# Fitting a minibinder to a nucleotidyl transferase domain

The surface this binder covers combines helices, strand residues and loops, with acidic side chains scattered among hydrophobic ones. It belongs to a polymerase nucleotidyl transferase domain-containing protein from Bacteroidota.

Target sequence: MDKSEALRISKGYLQRVRNSDLEFSEAWLFGSFAKGNQHDNSDIDLAIVLNSNTNHTFETEVKLMVIRKGEETIIEPHAFTKEEFDFRVPIVGQILKYGIKIEI

Starting binder, 91 residues: NINMDEELDGLEARLKRAFEEVLKLKNERDRELAVRMYKEVMSALSEARKAYAKWVESGTEEDKDRFFEKYDVLFNLAREFKRILVEKMQQ

In silico complex, binder last:
Amino acid sequence: MDKSEALRISKGYLQRVRNSDLEFSEAWLFGSFAKGNQHDNSDIDLAIVLNSNTNHTFETEVKLMVIRKGEETIIEPHAFTKEEFDFRVPIVGQILKYGIKIEI
Amino acid sequence: NINMDEELDGLEARLKRAFEEVLKLKNERDRELAVRMYKEVMSALSEARKAYAKWVESGTEEDKDRFFEKYDVLFNLAREFKRILVEKMQQ
Repeated sequence: MDKSEALRISKGYLQRVRNSDLEFSEAWLFGSFAKGNQHDNSDIDLAIVLNSNTNHTFETEVKLMVIRKGEETIIEPHAFTKEEFDFRVPIVGQILKYGIKIEI
Repeated sequence: NINMDEELDGLEARLKRAFEEVLKLKNERDRELAVRMYKEVMSALSEARKAYAKWVESGTEEDKDRFFEKYDVLFNLAREFKRILVEKMQQ
């Protein structure tokens, strides 16, 4: 699987999330698929920046995981509030530097 | 200087909530694994908080780098714990 296929799978998943009650403002592909160094067992790492009216709770994290269907189960979703999505936090800095913002 | 207390508090709250679901796992091996992972994550959280407190006190670049090194470990362990827990909850 390459970056193009990871993006296609991610867009399908994000449309399903959008059609649920879970509101998000941004999504980013990051990790190995964004960098192009993925392996056969690589997860699709997906940062999901929640809308300001959506709390970052354990229940939110569970919803993002259980909503996945079929080939989407290799997606590992990572929820952030807008406040948490700050470039000074190294993981977010890496997402902003090497990640691919997904248009949906 | 970014305020990491709110982020660490939020993560701790999510981890404690997740632990309630660990205790509900019916398979004993799965529950024992999840408990071990939870303990490892909580230890990493404690280390990150200590490093943050030191950075707040000193303001040095070395202590900032040390904190984010600990935070990176914590973030990855929390991610792995959540992934395993949710997988086992669905069985």

None of these binders has been made or assayed, and all structures and outcomes are computed. Each design makes a substitution in the baseline, the best binder up to that point.

## p.Glu21Ile

What happens when isoleucine replaces this glutamate in the binder's first helix? The design ranks far worse. Glu21 rests against target Phe58, whereas the variant cannot be placed reliably. A hydrophobic side chain might seem a good partner for that ring, but isoleucine's branched shape may fit poorly.

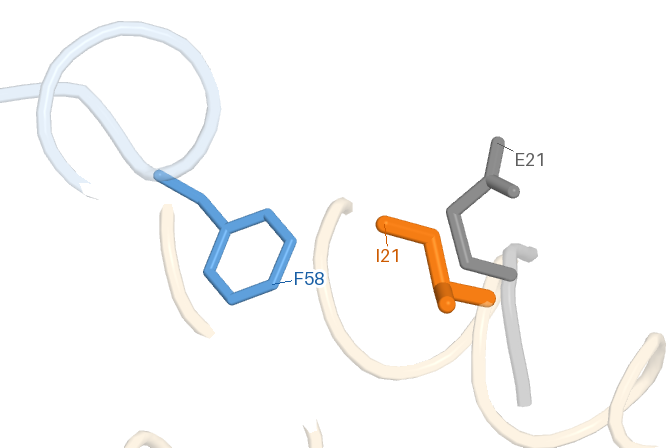
The p.Glu21Ile site with target Phe58, showing the old side chain in gray, the new in orange and the target in blue. Each close-up shows one of several predicted models, with close polar atoms joined by dashes; the description keeps to bonds found in a majority of the models.

## p.Lys82Asn

Can asparagine stand in for lysine on the binder's third helix? This substitution is expected to hurt badly. Lys82 lies against target Glu61 and hydrogen-bonds to the backbone of target Pro77. With asparagine, no dependable binding arrangement emerges, perhaps because the short, neutral amide lacks lysine's reach and charge.

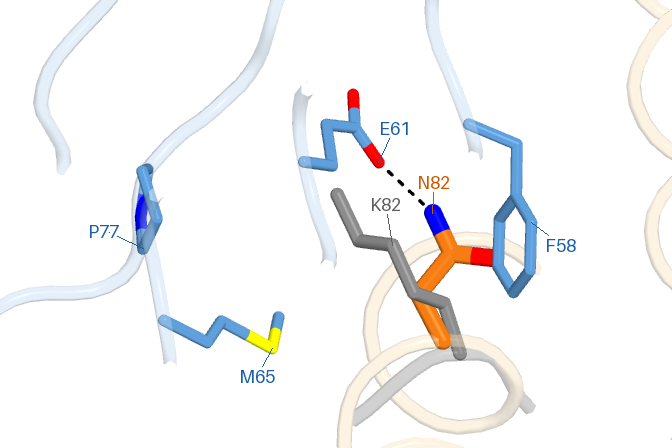
The p.Lys82Asn site with target Phe58, Glu61, Met65 and Pro77.

## p.Arg79Lys

Does exchanging one positive residue for another matter on helix 3? It does: the design ranks better and becomes the baseline. Like arginine, Lys79 forms a salt bridge with target Asp45 and touches target Glu76 and His78. Nearby, binder Arg83 gains a salt bridge with target Glu76, so the benefit may be indirect.

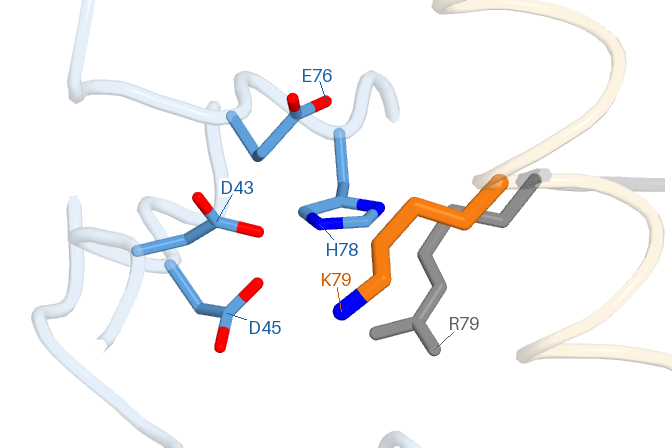
The p.Arg79Lys site with target Asp43, Asp45, Glu76 and His78.

## p.Arg14Ser

How does serine fare in place of this helix 1 arginine? It ranks far worse. Arg14 hydrogen-bonds to target His56, lies along that residue and target Thr57, and pairs with the charge of target Glu84. Serine probably cannot span these loop residues, and the binder's placement becomes uncertain.

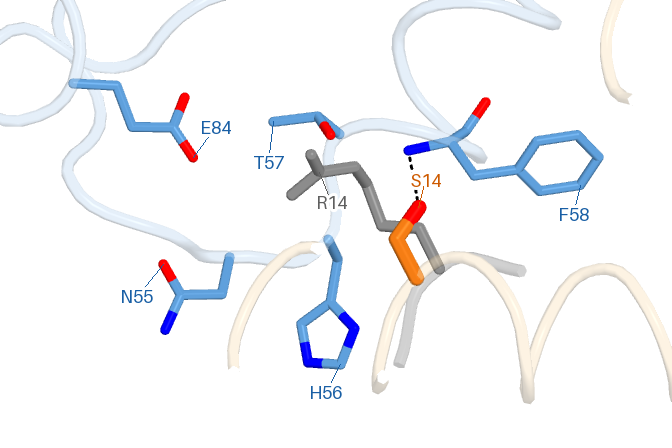
The p.Arg14Ser site with target His56, Thr57 and Glu84.

## p.Phe19Leu

What about trading a helix 1 phenylalanine for leucine? The design falls far below the baseline. Neither side chain contacts the target consistently, and binder Val86 even gains contact with target Val62. The contacts do not explain the result, though the ring might support the binder's own fold.

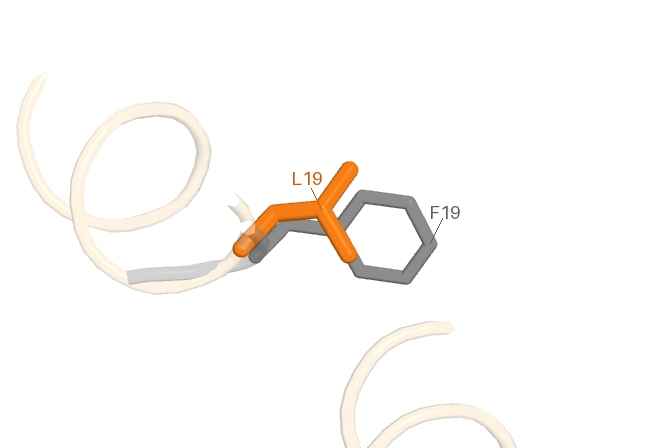
The p.Phe19Leu site, with no target residue near enough to draw.

## p.Phe75Leu

And the same exchange on helix 3? It too is expected to hurt greatly. Phe75 nestles against target Phe30, His78 and Ile91, while the leucine variant has no trustworthy position. Hydrophobicity alone appears insufficient, suggesting that the ring's size or flatness matters.

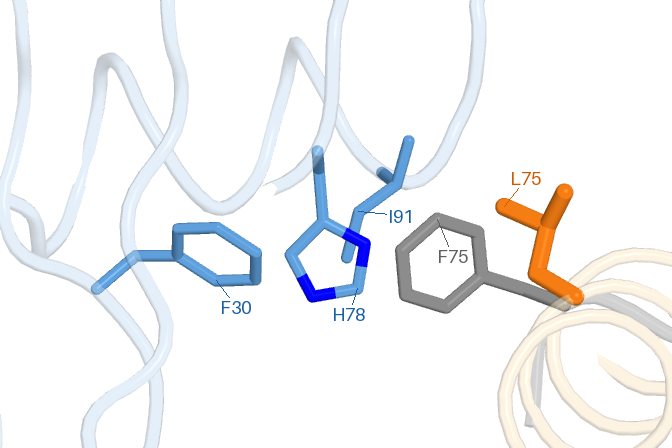
The p.Phe75Leu variant laid onto the baseline's pose, with target Phe30, His78 and Ile91.

## p.Met89His

Is histidine a match for methionine near the end of helix 3? No, it ranks far worse. Met89 only grazes target Phe58, yet the variant yields no convincing complex. So light a contact does not readily account for the loss.

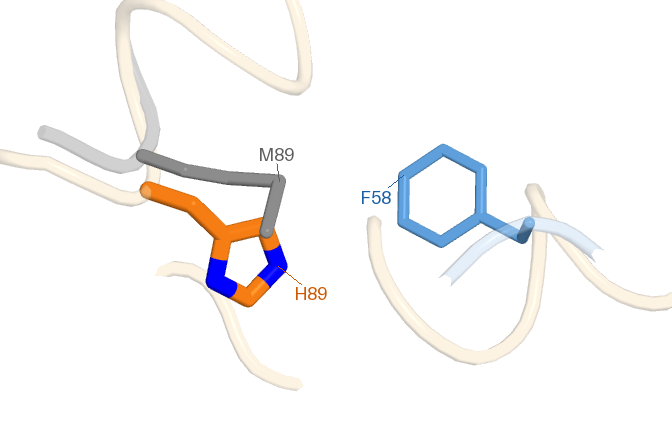
The p.Met89His site with target Phe58.

## p.Ile2Phe

What does a ring do in the binder's N-terminal loop? It is expected to help, and Phe2 joins the baseline. Ile2 touches target Arg88, whereas phenylalanine extends across target Asp86, Arg88 and Val89. Broader coverage of this loop plausibly outweighs the contact lost between binder Met4 and target Pro90.

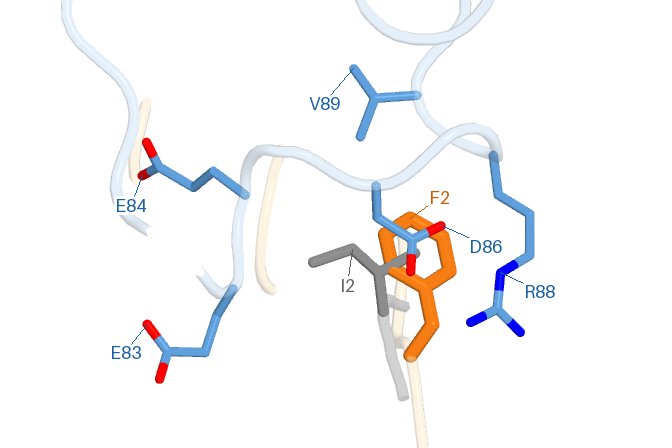
The p.Ile2Phe site with target Asp86, Arg88 and Val89.

## p.Ala18Leu

How does helix 1 respond when alanine grows into leucine? The design ranks far worse. Both residues touch target Phe58, but with leucine present, binder Leu85 loses its contact with that ring. The extra bulk probably disturbs a close fit.

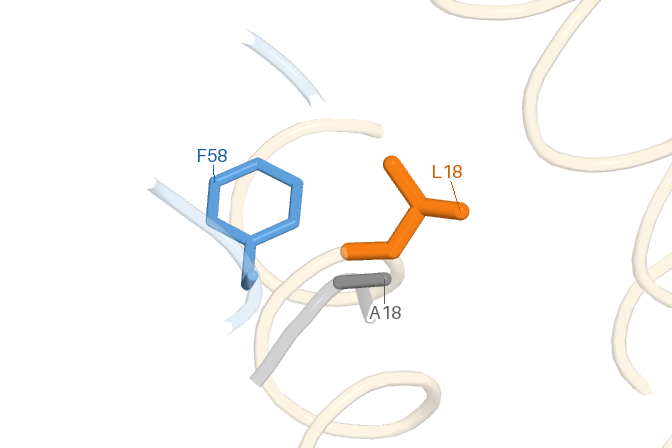
The p.Ala18Leu site with target Phe58.

## p.Glu7Arg

What follows from reversing a charge early in helix 1? The ranking hardly moves, and the baseline keeps glutamate. Glu7 sits against target Glu84, bringing like charges together. Arginine removes that pairing, still touches Glu84 and reaches target Val89. These apparently favorable changes leave the tie unexplained.

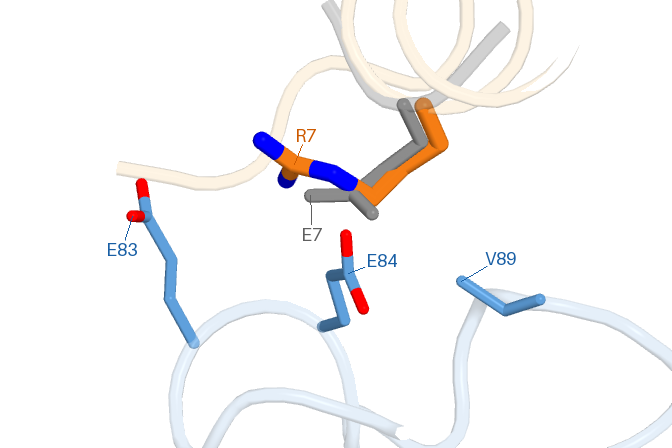
The p.Glu7Arg site with target Glu83, Glu84 and Val89.

## p.Phe2Ser

Can serine serve in the N-terminal loop? It ranks worse, so Phe2 stays. The ring's contacts with target Asp86, Arg88 and Val89 vanish, and serine finds no lasting partner. Binder Met4 regains target Pro90, while binder Glu7 leaves target Glu84. This position seems to reward a large nonpolar surface.

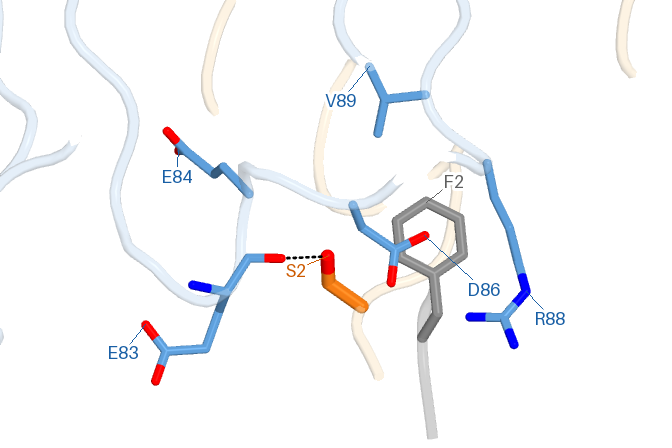
The p.Phe2Ser site with target Asp86, Arg88 and Val89.

## p.Gln90Tyr

Does tyrosine at the tip of helix 3 make a difference? The design ranks about the same and is not carried forward. Gln90 touches target Val66, and tyrosine adds target Val62. A ring suits these valines chemically, but extra contact here appears to count for little.

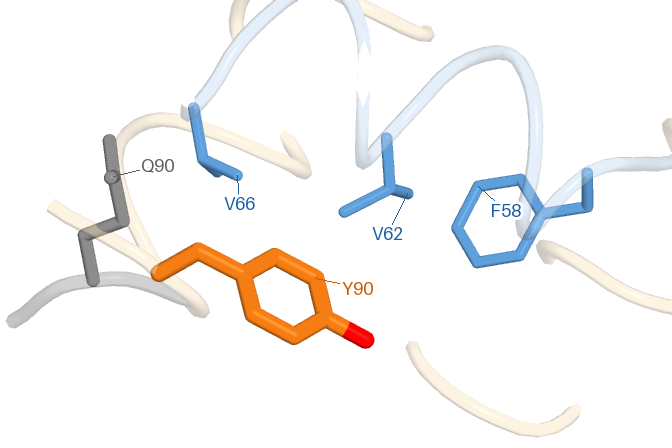
The p.Gln90Tyr site with target Phe58, Val62 and Val66.

## p.Phe75Arg

Could a long arginine take over from this helix 3 ring? The substitution is expected to hurt severely. Phe75 meets target Phe30, His78 and Ile91, but with arginine the binding geometry is unresolved. Burying a charge in this largely nonpolar patch is probably costly, and arginine, like leucine, lacks the aromatic ring.

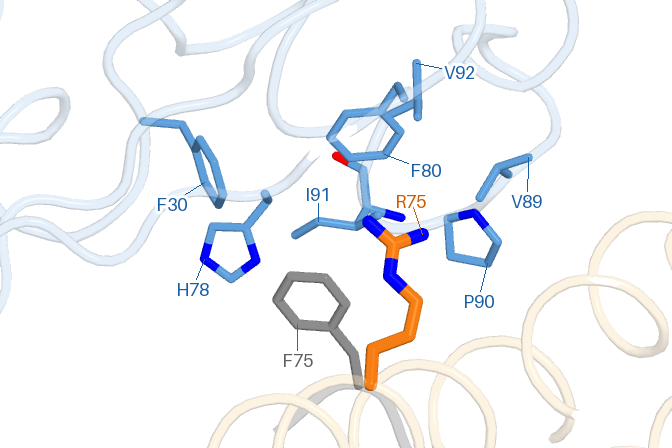
The p.Phe75Arg variant laid onto the baseline's pose, with target residues including Phe30, His78 and Ile91.

## p.Arg14Asn

Where does asparagine at position 14 leave the design? It ranks worse. A hydrogen bond to target Glu61 replaces arginine's contacts with target His56, Thr57 and Glu84. Binder Met4 also loses target Val89, and binder Lys79 loses a salt bridge to target Asp43, although binder Glu80 escapes that aspartate's like charge. As with serine, lost length and charge are the likely cause.

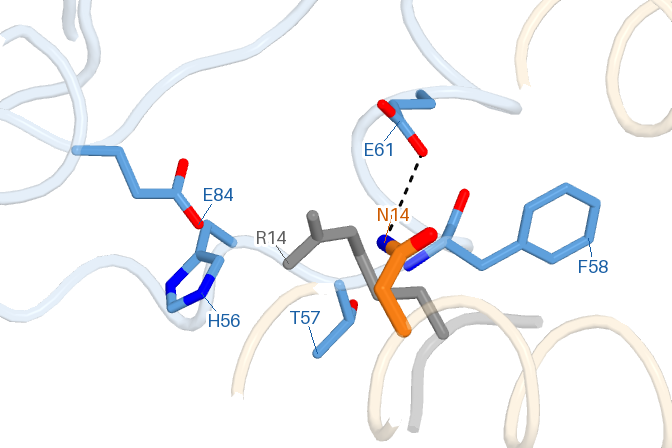
The p.Arg14Asn site with target His56, Thr57, Glu61 and Glu84.

## p.Phe68Ser

What if this helix 3 phenylalanine shrinks to serine? Little change is expected, and the baseline stands. Both residues touch target Pro90, though binder Lys82 loses its hydrogen bond to the backbone of target Pro77. This particular ring appears dispensable.

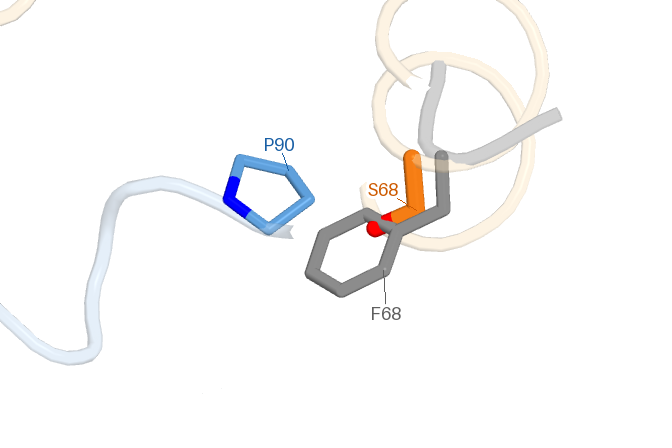
The p.Phe68Ser site with target Pro90.

## p.Tyr71Met

One turn along the helix, can methionine replace tyrosine? This design ranks far worse. Tyr71 covers target Val89, Pro90 and Ile91, and the variant cannot be positioned with confidence. A flexible chain may be a poor substitute for a broad ring on this hydrophobic stretch.

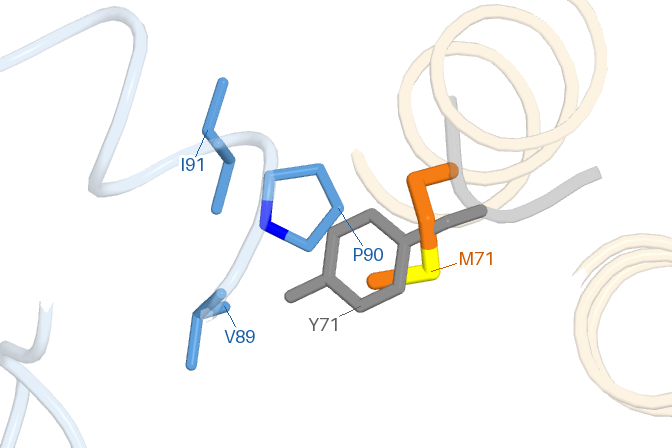
The p.Tyr71Met site with target Val89, Pro90 and Ile91.

## p.Glu7Phe

How does phenylalanine compare with glutamate at position 7? It ranks better and enters the baseline. Phe7 keeps contact with target Glu84 without the repulsion and adds target Val89. Meanwhile, binder Met4 leaves Val89 and binder Arg14 gains target Phe58. Since arginine at position 7 reaches the same partners without benefit, the ring's packing probably matters more than charge removal alone.

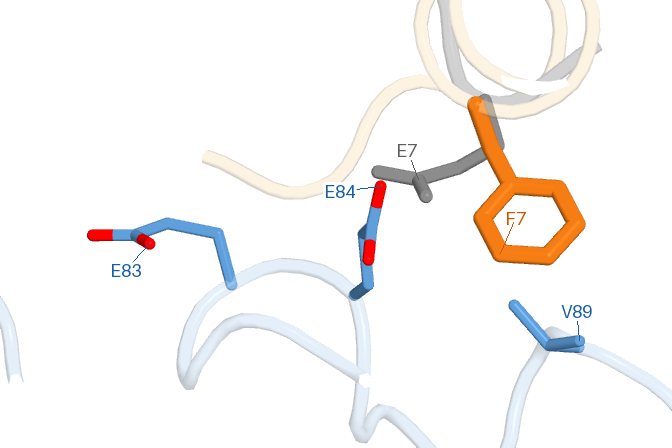
The p.Glu7Phe site with target Glu83, Glu84 and Val89.

## p.Ala18Glu

What does glutamate do in place of alanine on helix 1? It is expected to hurt a great deal. Position 18 still touches target Phe58, but binder Arg14 loses that ring and binder Lys79 loses its salt bridge with target Asp43. Both glutamate and leucine fare poorly here, which points to limited room.

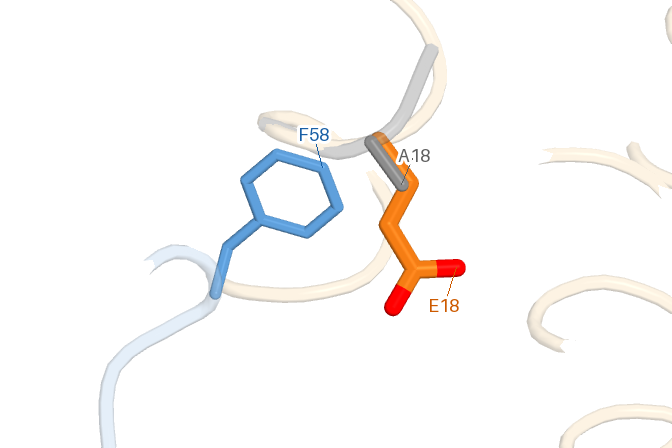
The p.Ala18Glu site with target Phe58.

## p.Ile2Phe + p.Glu7Phe + p.Arg79Lys

The best design overall carries these substitutions and ranks far better than the start, with a confidently predicted interface.

Final sequence: NFNMDEFLDGLEARLKRAFEEVLKLKNERDRELAVRMYKEVMSALSEARKAYAKWVESGTEEDKDRFFEKYDVLFNLAKEFKRILVEKMQQ

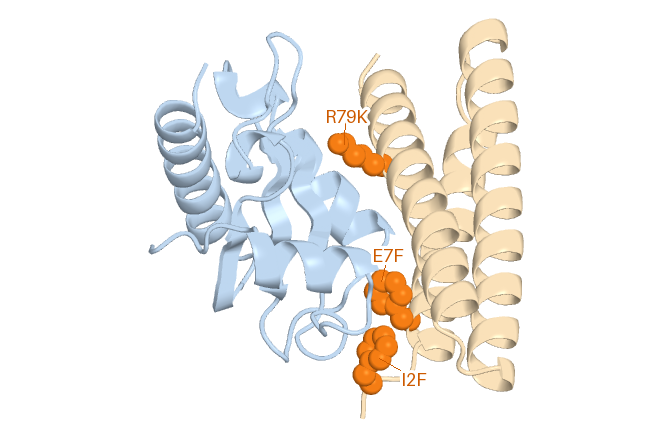
The whole final complex, with the target pale blue, the binder pale orange and the side chains of p.Ile2Phe + p.Glu7Phe + p.Arg79Lys as orange spheres.

So what does this target want from a binder? The predictions favor aromatic rings at binder positions 71 and 75, over the target patch formed by Phe30, His78 and Val89 through Ile91. They also favor phenylalanines at binder positions 2 and 7, along the target loop from Glu84 to Val89. Long, positive side chains suit the acidic regions: binder Arg14 faces target Glu84, binder Lys79 faces target Asp43 and Asp45, and binder Lys82 faces target Glu61.

Around target Phe58, the preferred binder keeps a small Ala18 together with Glu21 and Met89, and it retains Phe19 away from the interface. Binder positions 68 and 90 tolerate the substitutions tried. The predictions argue against enlarging Ala18, shortening Arg14 or Lys82, and removing the rings at binder positions 2, 19, 71 or 75.